# Recognizing a hydrophobic loop and a basic helix on an SRPBCC family protein

A site that places exposed hydrocarbon beside positive charge poses two chemical problems at once. A binder has to shield the nonpolar side chains from water, yet leave the charged groups either solvated or paired with polar partners. One such site, on an SRPBCC family protein from Myxococcia, was the target of an 89-residue helical minibinder.

Target sequence: MPTVRVEEIVDAPRDALFAVLTDHEGADRFGGVQSCTIIRDGKPERNGLGAVRRVHLGGPAVLDEEIVVFDPPAVYEYRVIRARPLPVKHTLGRVELEALDANRTKVTWVSTFEITVPVVGKRIGNHAAPRFERAFRSTIRTAATLALGAAA

Starting binder sequence: SEEEDRAYVEDMEDIMEELLEYFKRRRREGGREMGREEAEREQEENVRLLAAVWAFLVSGRDNPSPELLEELRRKKARFLARARRELSQ

Predicted structure:
Amino acid sequence: MPTVRVEEIVDAPRDALFAVLTDHEGADRFGGVQSCTIIRDGKPERNGLGAVRRVHLGGPAVLDEEIVVFDPPAVYEYRVIRARPLPVKHTLGRVELEALDANRTKVTWVSTFEITVPVVGKRIGNHAAPRFERAFRSTIRTAATLALGAAA
Amino acid sequence: SEEEDRAYVEDMEDIMEELLEYFKRRRREGGREMGREEAEREQEENVRLLAAVWAFLVSGRDNPSPELLEELRRKKARFLARARRELSQ
Repeated sequence: MPTVRVEEIVDAPRDALFAVLTDHEGADRFGGVQSCTIIRDGKPERNGLGAVRRVHLGGPAVLDEEIVVFDPPAVYEYRVIRARPLPVKHTLGRVELEALDANRTKVTWVSTFEITVPVVGKRIGNHAAPRFERAFRSTIRTAATLALGAAA
Repeated sequence: SEEEDRAYVEDMEDIMEELLEYFKRRRREGGREMGREEAEREQEENVRLLAAVWAFLVSGRDNPSPELLEELRRKKARFLARARRELSQ
């Protein structure tokens, strides 16, 4: 089962970066995301635990993702609970922020998934993994830029 | 590079052929007692999945040349037409 893991150090405060990364309905600011809509509010925070976000990834791909761990400003986890058009089993989605100092943050983003198309799912997943790695890195870097604009 | 594009297309086509063969085998082993409407629905679902896998694999190439995109469009159309014929048995 493929696991995508990225680590990036960015010049952004951890709290501001976490806020941008978990502003789910603002995710269209990231490359590869056409839109993101909260279809079930989290509680007590709309963006937090129990929230379900519907993510359109451009083209036909749509993912419904539930927030299952929410510990601002350090970590959140999500799970893909519905995927179209390709069937997906998703066992880990974790975004973790470590403050290196007041102005620098290390982000670790891990996603473990299986594309459950018969016979060829692993090979399809091997094609997907580099694409998601690039998307995660791009998202982290864009989020850092946005976090700096908000902090100013 | 052209070498990377060729390897990519070959791998993609191999994936697609393997999936098509799986659907053909599954139909032979389990679909003979299916009514006409159910068989047509299964065929359409399988072709839809083949098309979705093709589109997904194509979307994985960054900055594909116009020549590569045109090649993939032609290959997709021919592949799906053949798949419809072979799955309709």

All structures and effects on binding described here came from computation rather than measurement.

The target's nonpolar surface ran from I115 on a strand, through a loop bearing V117, P118, V119 and V120, to I124 and A128 on a helix, with P85 and L86 on a second loop. The same helical stretch presented R123, H127 and R131. In the starting model, binder helix 1 lay against the valine-rich loop and offered carboxylates to target R123, while helix 2 reached from both loops to target R131.

A script chose the substitutions. Each trial was compared with the parent sequence, meaning the best design up to that point, and only an improvement replaced the parent.

## Helix 3 and the loop leading into it

Trial 1 made the substitution P66S in binder helix 3, and computed binding stayed about the same. Neither proline nor serine kept a steady contact with the target. The two differ considerably in the freedom they allow the backbone, but that appeared to matter little here.

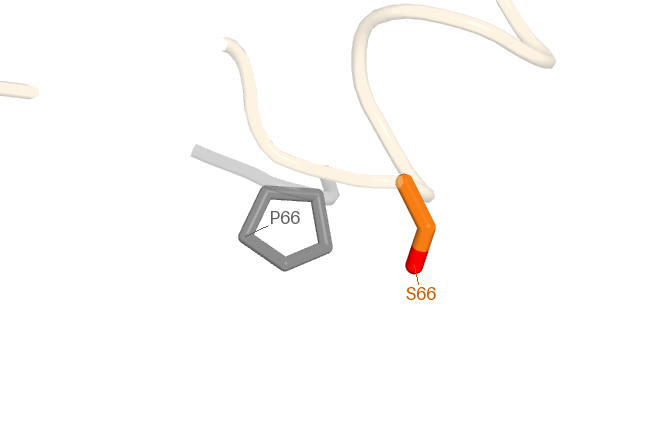
P66S is shown with the old side chain in gray and the new one in orange; target residues, blue in the close-ups, are too distant to be drawn here. Each close-up shows one of several predicted models, with close polar atoms joined by dashes; the text counts only contacts that most of the models share.

In trial 2, D62N, in the loop after binder helix 2, was predicted to impair binding severely. The aspartate had formed a salt bridge with target R134, whereas the similarly shaped but neutral asparagine found no lasting partner. The binder also shifted, and its F56 lost contact with target I115. Either the missing charge pair or the altered placement could have contributed.

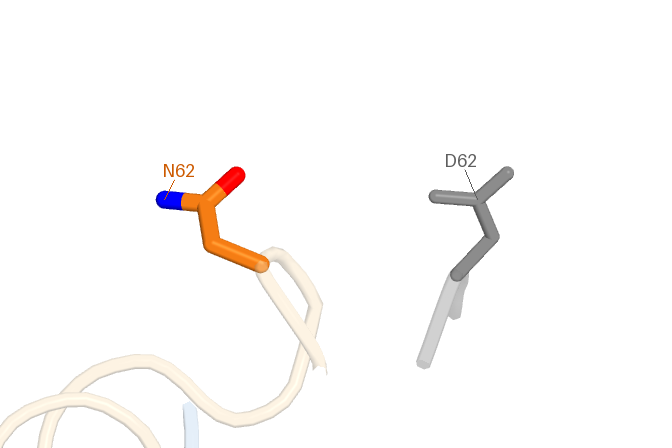
D62N is shown with the old binder laid onto the new pose and no target residue near enough to draw.

Trial 3 combined D62N with S59N, near the end of helix 2, and left computed binding essentially unchanged. The bridge to target R134 was again absent. Binder S59 had hydrogen-bonded to target R131, while N59 only brushed that arginine and the target's G59 and P60. The second substitution apparently offset the first, though these contacts did not show how. The salt bridge itself therefore seemed dispensable.

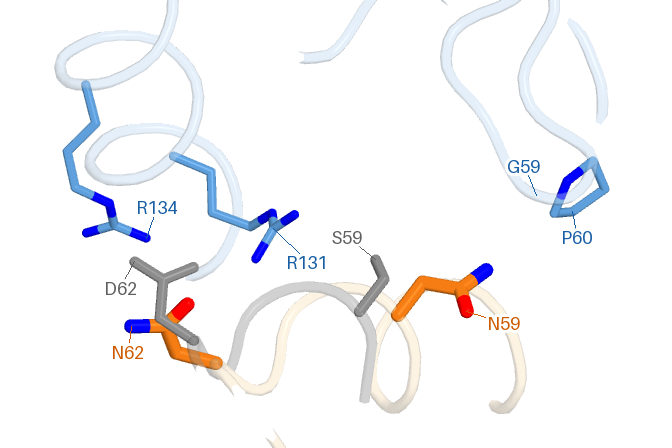
S59N and D62N are shown with target G59, P60, R131 and R134.

## The helical face against the valine-rich loop

Trial 4 introduced Y22V in helix 1 and G60D at the end of helix 2, and computed binding went down sharply. Binder Y22 had covered target P118 and V119; the shorter valine reached only V119, although binder R26 now lay against P118. Binder D60 packed against target H127 and hydrogen-bonded to it, while binder Y8 lost its contact with that histidine. Poorer coverage of the loop and rearrangement around the histidine were both plausible costs, which this trial could not separate.

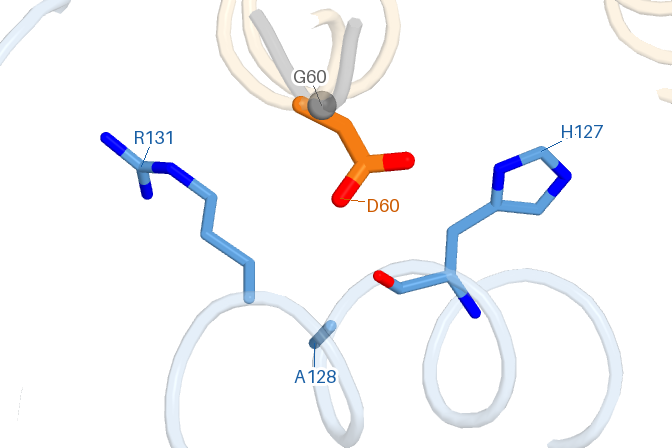
G60D is shown with target H127, A128 and R131.

The helix 1 substitutions Y8F and Y22I, in trial 5, were predicted to diminish binding greatly. Binder F8 still rested on target H127, but I22 held only V119 and gave up P118. Binder L49 and V53 left target V117 for target P85 and L86, respectively, and binder I15 gained target I124. A β-branched side chain may have been a poor replacement for a broad ring against proline, although the loss of the Y8 hydroxyl could also have played a part.

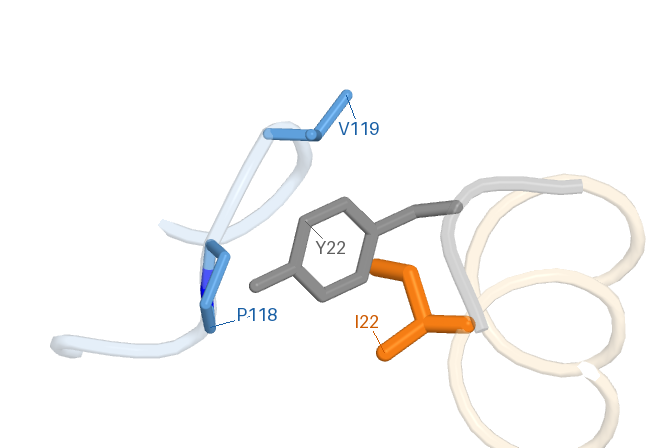
Y22I is shown beside target P118 and V119.

Trial 6 paired D11N with L19V, both in helix 1, and computed binding fell steeply. In the parent sequence, D11 formed a salt bridge with target R123 and a hydrogen bond with target H127, and L19 lay against target V117 and V120. One substitution removed a charge and the other shortened a hydrophobic side chain. The variant could not be placed reliably on the target, so its contacts were unknown.

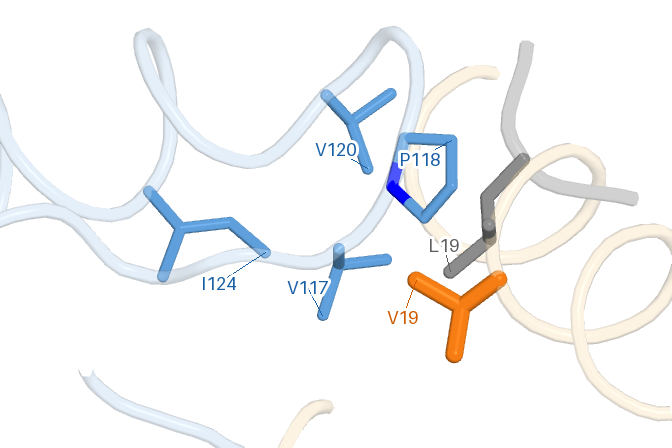
L19V is shown with target V117, P118, V120 and I124.

With I15W and Y22Q in trial 7, computed binding dropped far below that of the parent sequence. Binder I15, in the middle of helix 1, had fitted against target V120 and R123. Tryptophan may have been too bulky there, and glutamine offered a polar amide where a ring had covered target P118 and V119. No dependable model of the complex emerged to distinguish these explanations.

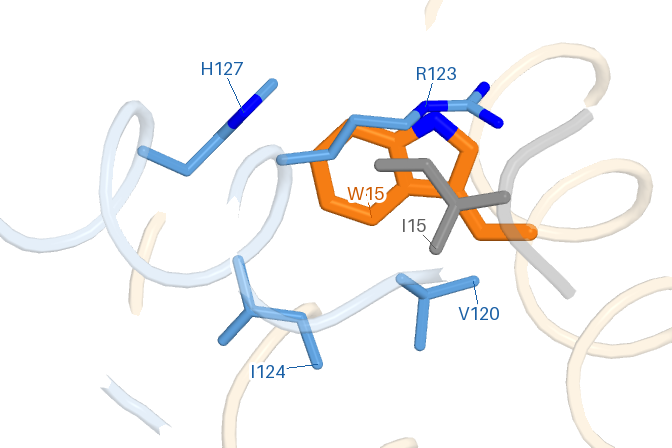
I15W is shown with target V120, R123, I124 and H127.

Trial 8 joined E18R in helix 1 to L69Q in helix 3, a combination predicted to impair binding heavily. Binder R18 still lay on target V119 and V120, but the salt bridge to target R123 gave way to two neighboring positive charges. Binder I15 and L19 lost target V120, and Y22 lost target V119, though new contacts formed elsewhere. Repulsion was one candidate cause. However, while position 69 had no steady target contact in either form, replacing its leucine might have disturbed the binder's own packing.

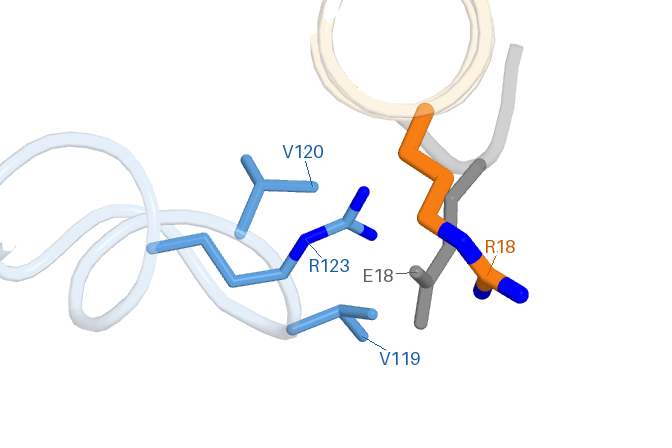
E18R is shown with target V119, V120 and R123.

In trial 9, L49A and V53A shortened side chains a turn apart on helix 2, and computed binding went down by a large margin. Both had packed against target V117, and V53 against target I124 as well. Binder A49 instead met target P85, A53 only grazed target L86, and binder F56 lost its contact with that leucine. Helix 1 contacts also rearranged. The two methyl groups probably left too little hydrocarbon to fill the space beside the target's loop.

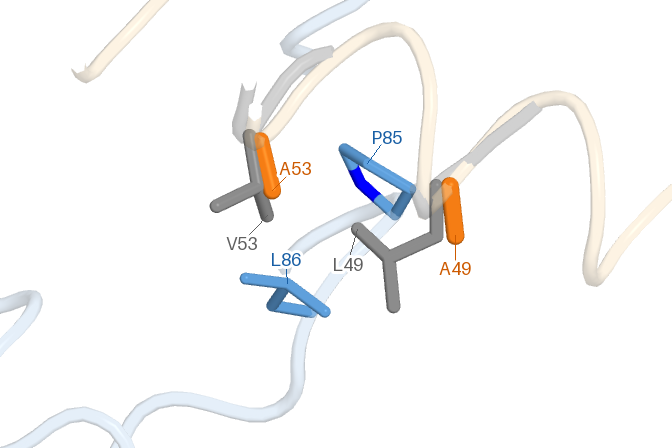
L49A and V53A are shown with target P85 and L86, with the old binder laid onto the new pose.

Trial 10 tested I15Q with Y22L in helix 1, and the predicted loss of binding was large. Glutamine put a polar group where isoleucine had met target V120 and R123, and leucine replaced the ring that had covered target P118 and V119. The variant's position on the target was too uncertain to assign contacts. As in trial 7, positions 15 and 22 changed together, so neither could be blamed alone.

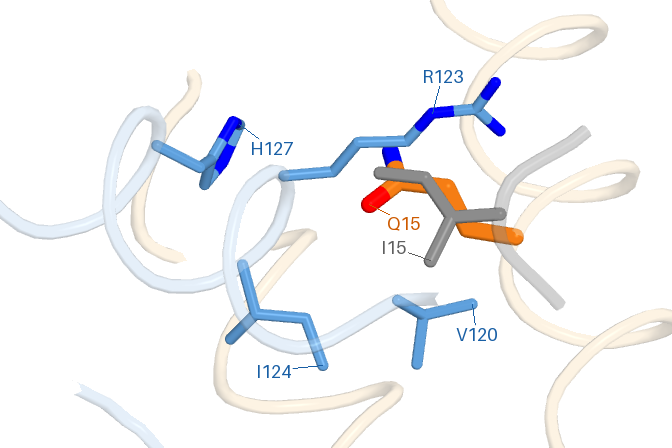
I15Q is shown with target V120, R123, I124 and H127.

## Helix 2 and its junction with the loop

Trial 11 made N46D in helix 2 and R61M in the following loop, and computed binding went up. Neither position had a steady target contact before or after, and the salt bridge from binder D62 to target R134 disappeared, so the contacts did not explain the gain. Both substitutions made the binder more negative, which might have suited an arginine-rich site. They were carried forward together in the new parent sequence.

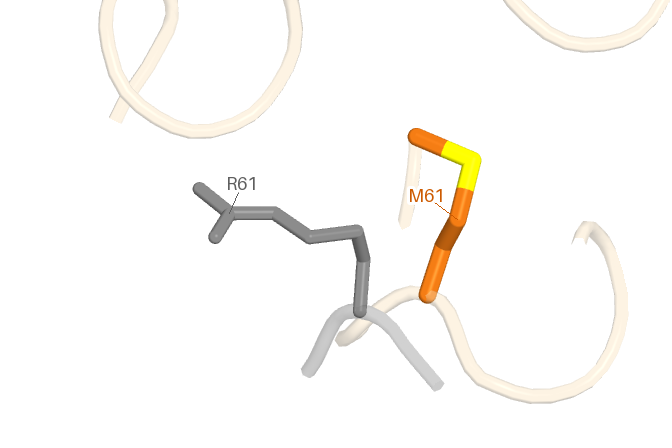
R61M is shown with no target residue close enough to be drawn.

In trial 12, G60L at the end of helix 2 was predicted to boost binding. The glycine had made only glancing contact with target R131. Leucine packed against target H127, A128 and R131 and formed a backbone hydrogen bond with the arginine. Binder S59 lost its own hydrogen bond to R131, and binder L57 moved from target H127 to I124.

This lone substitution probably helped by burying more surface, since a histidine ring, an alanine methyl and the methylene groups of an arginine can all accept a hydrocarbon neighbor. Leucine also favors a helix more than glycine does. G60L joined N46D and R61M in the parent sequence.

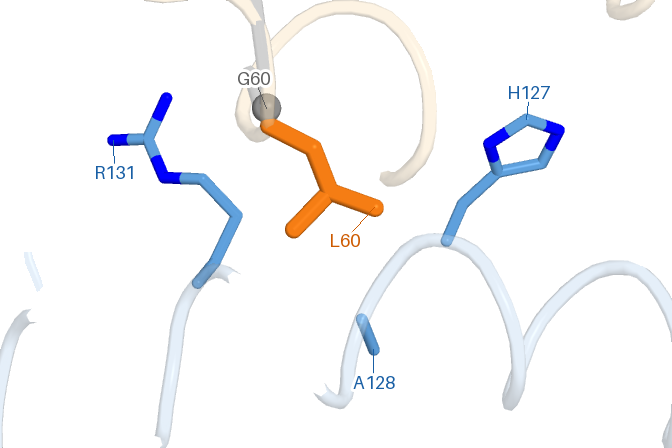
G60L is shown with target H127, A128 and R131.

## Side chains facing target R123 and the nonpolar loops

Trial 13 placed D14Y in helix 1, with no appreciable change in computed binding. Binder D14 had formed a salt bridge with target R123 in the starting design but scarcely reached it in this parent sequence. Tyrosine packed against the arginine and binder I15 gained target I124, while binder E18 lost both its bridge to R123 and its contact with target V120. Gains and losses may have cancelled, and the substitution was not kept.

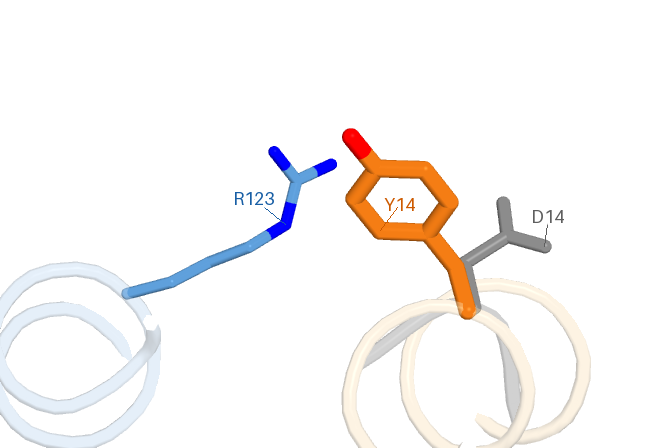
D14Y is shown beside target R123.

Computed binding held level in trial 14, which made Y22F alone. Phenylalanine covered target P118 and V119 just as tyrosine had, suggesting that the hydroxyl added little. Every nonaromatic replacement at this position had belonged to a much poorer design, a pattern consistent with a need for the ring, although each had come with a second substitution. The parent sequence retained Y22.

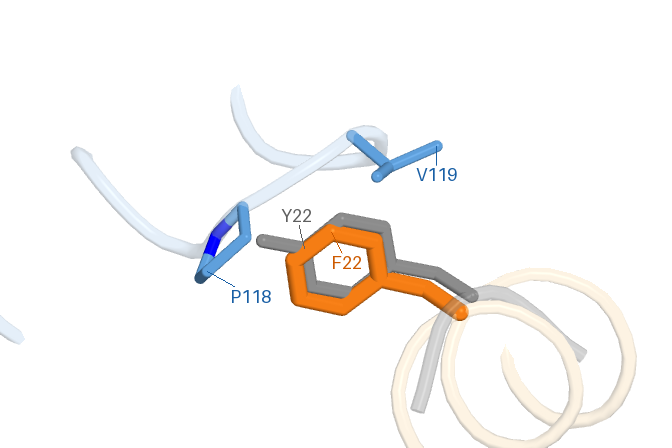
Y22F is shown beside target P118 and V119.

Trial 15 made E18R by itself and was predicted to leave binding much as it was. The glutamate had packed against target V120 and paired with target R123, whereas the arginine merely skimmed both. This salt bridge thus appeared expendable, and charge reversal alone became a doubtful explanation for trial 8. L69Q or the different parent sequence could have accounted for the contrast. E18 remained in place.

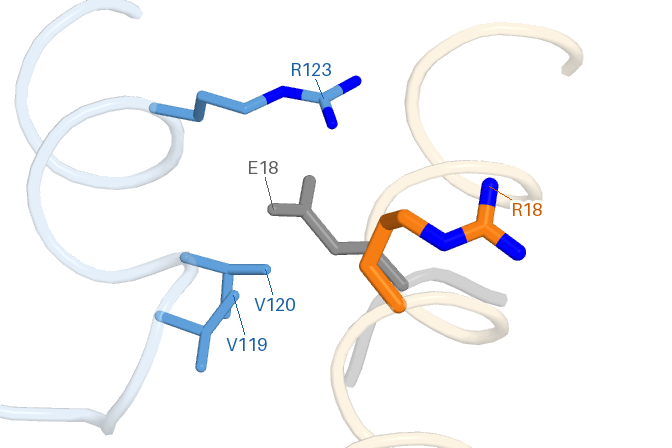
E18R is shown with target V119, V120 and R123.

Trial 16 combined V53A and A55K in helix 2, and computed binding hardly moved. Binder A53 gave up the valine's packing against target V117 and I124, making only faint contact with target L86 and I124. Binder K55 lay against target P60, which alanine had only approached, and binder I15 gained target I124. The new packing may have compensated, or the smaller residue may have been tolerable with binder L49 and L60 present. Neither substitution was carried forward.

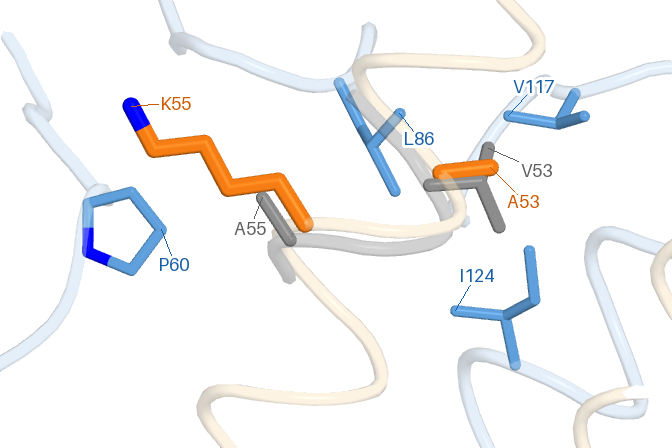
V53A and A55K are shown with target P60, L86, V117 and I124.

## The interface as a whole

The best design was that of trial 12, carrying N46D, G60L and R61M. Its computed binding was far better than that of the starting design, and its interface was predicted with confidence.

Final binder sequence: SEEEDRAYVEDMEDIMEELLEYFKRRRREGGREMGREEAEREQEEDVRLLAAVWAFLVSLMDNPSPELLEELRRKKARFLARARRELSQ

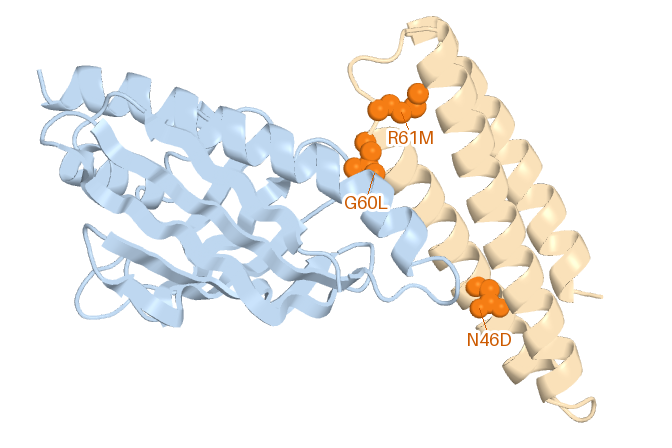
The whole final complex is shown with the target in pale blue, the binder in pale orange and the side chains that differ from the start as orange spheres.

The predictions favored a continuous hydrophobic face across two binder helices. On helix 1, this meant aliphatic side chains at I15 and L19 against target V120, and a tyrosine or phenylalanine at position 22 over target P118 and V119. On helix 2, L49, V53, F56 and L57 together covered target L86, I115, V117, I124 and A128, although F56 and L57 were never varied. The clearest single gain came from extending this face with leucine at position 60, against target H127, A128 and R131.

At the polar border, the best design kept an aromatic Y8 on target H127 and an acidic D11 paired with target R123 and H127, though neither was tested alone. The salt bridges from binder positions 14, 18 and 62 appeared dispensable in at least some backgrounds. The predictions argued against shortening positions 49 and 53 together, and against D62N alone in the starting design. With less certainty, because the substitutions came in pairs, they also disfavored a nonaromatic residue at 22, a very bulky or polar one at 15, neutralizing D11 while shortening L19, and combining E18R with L69Q.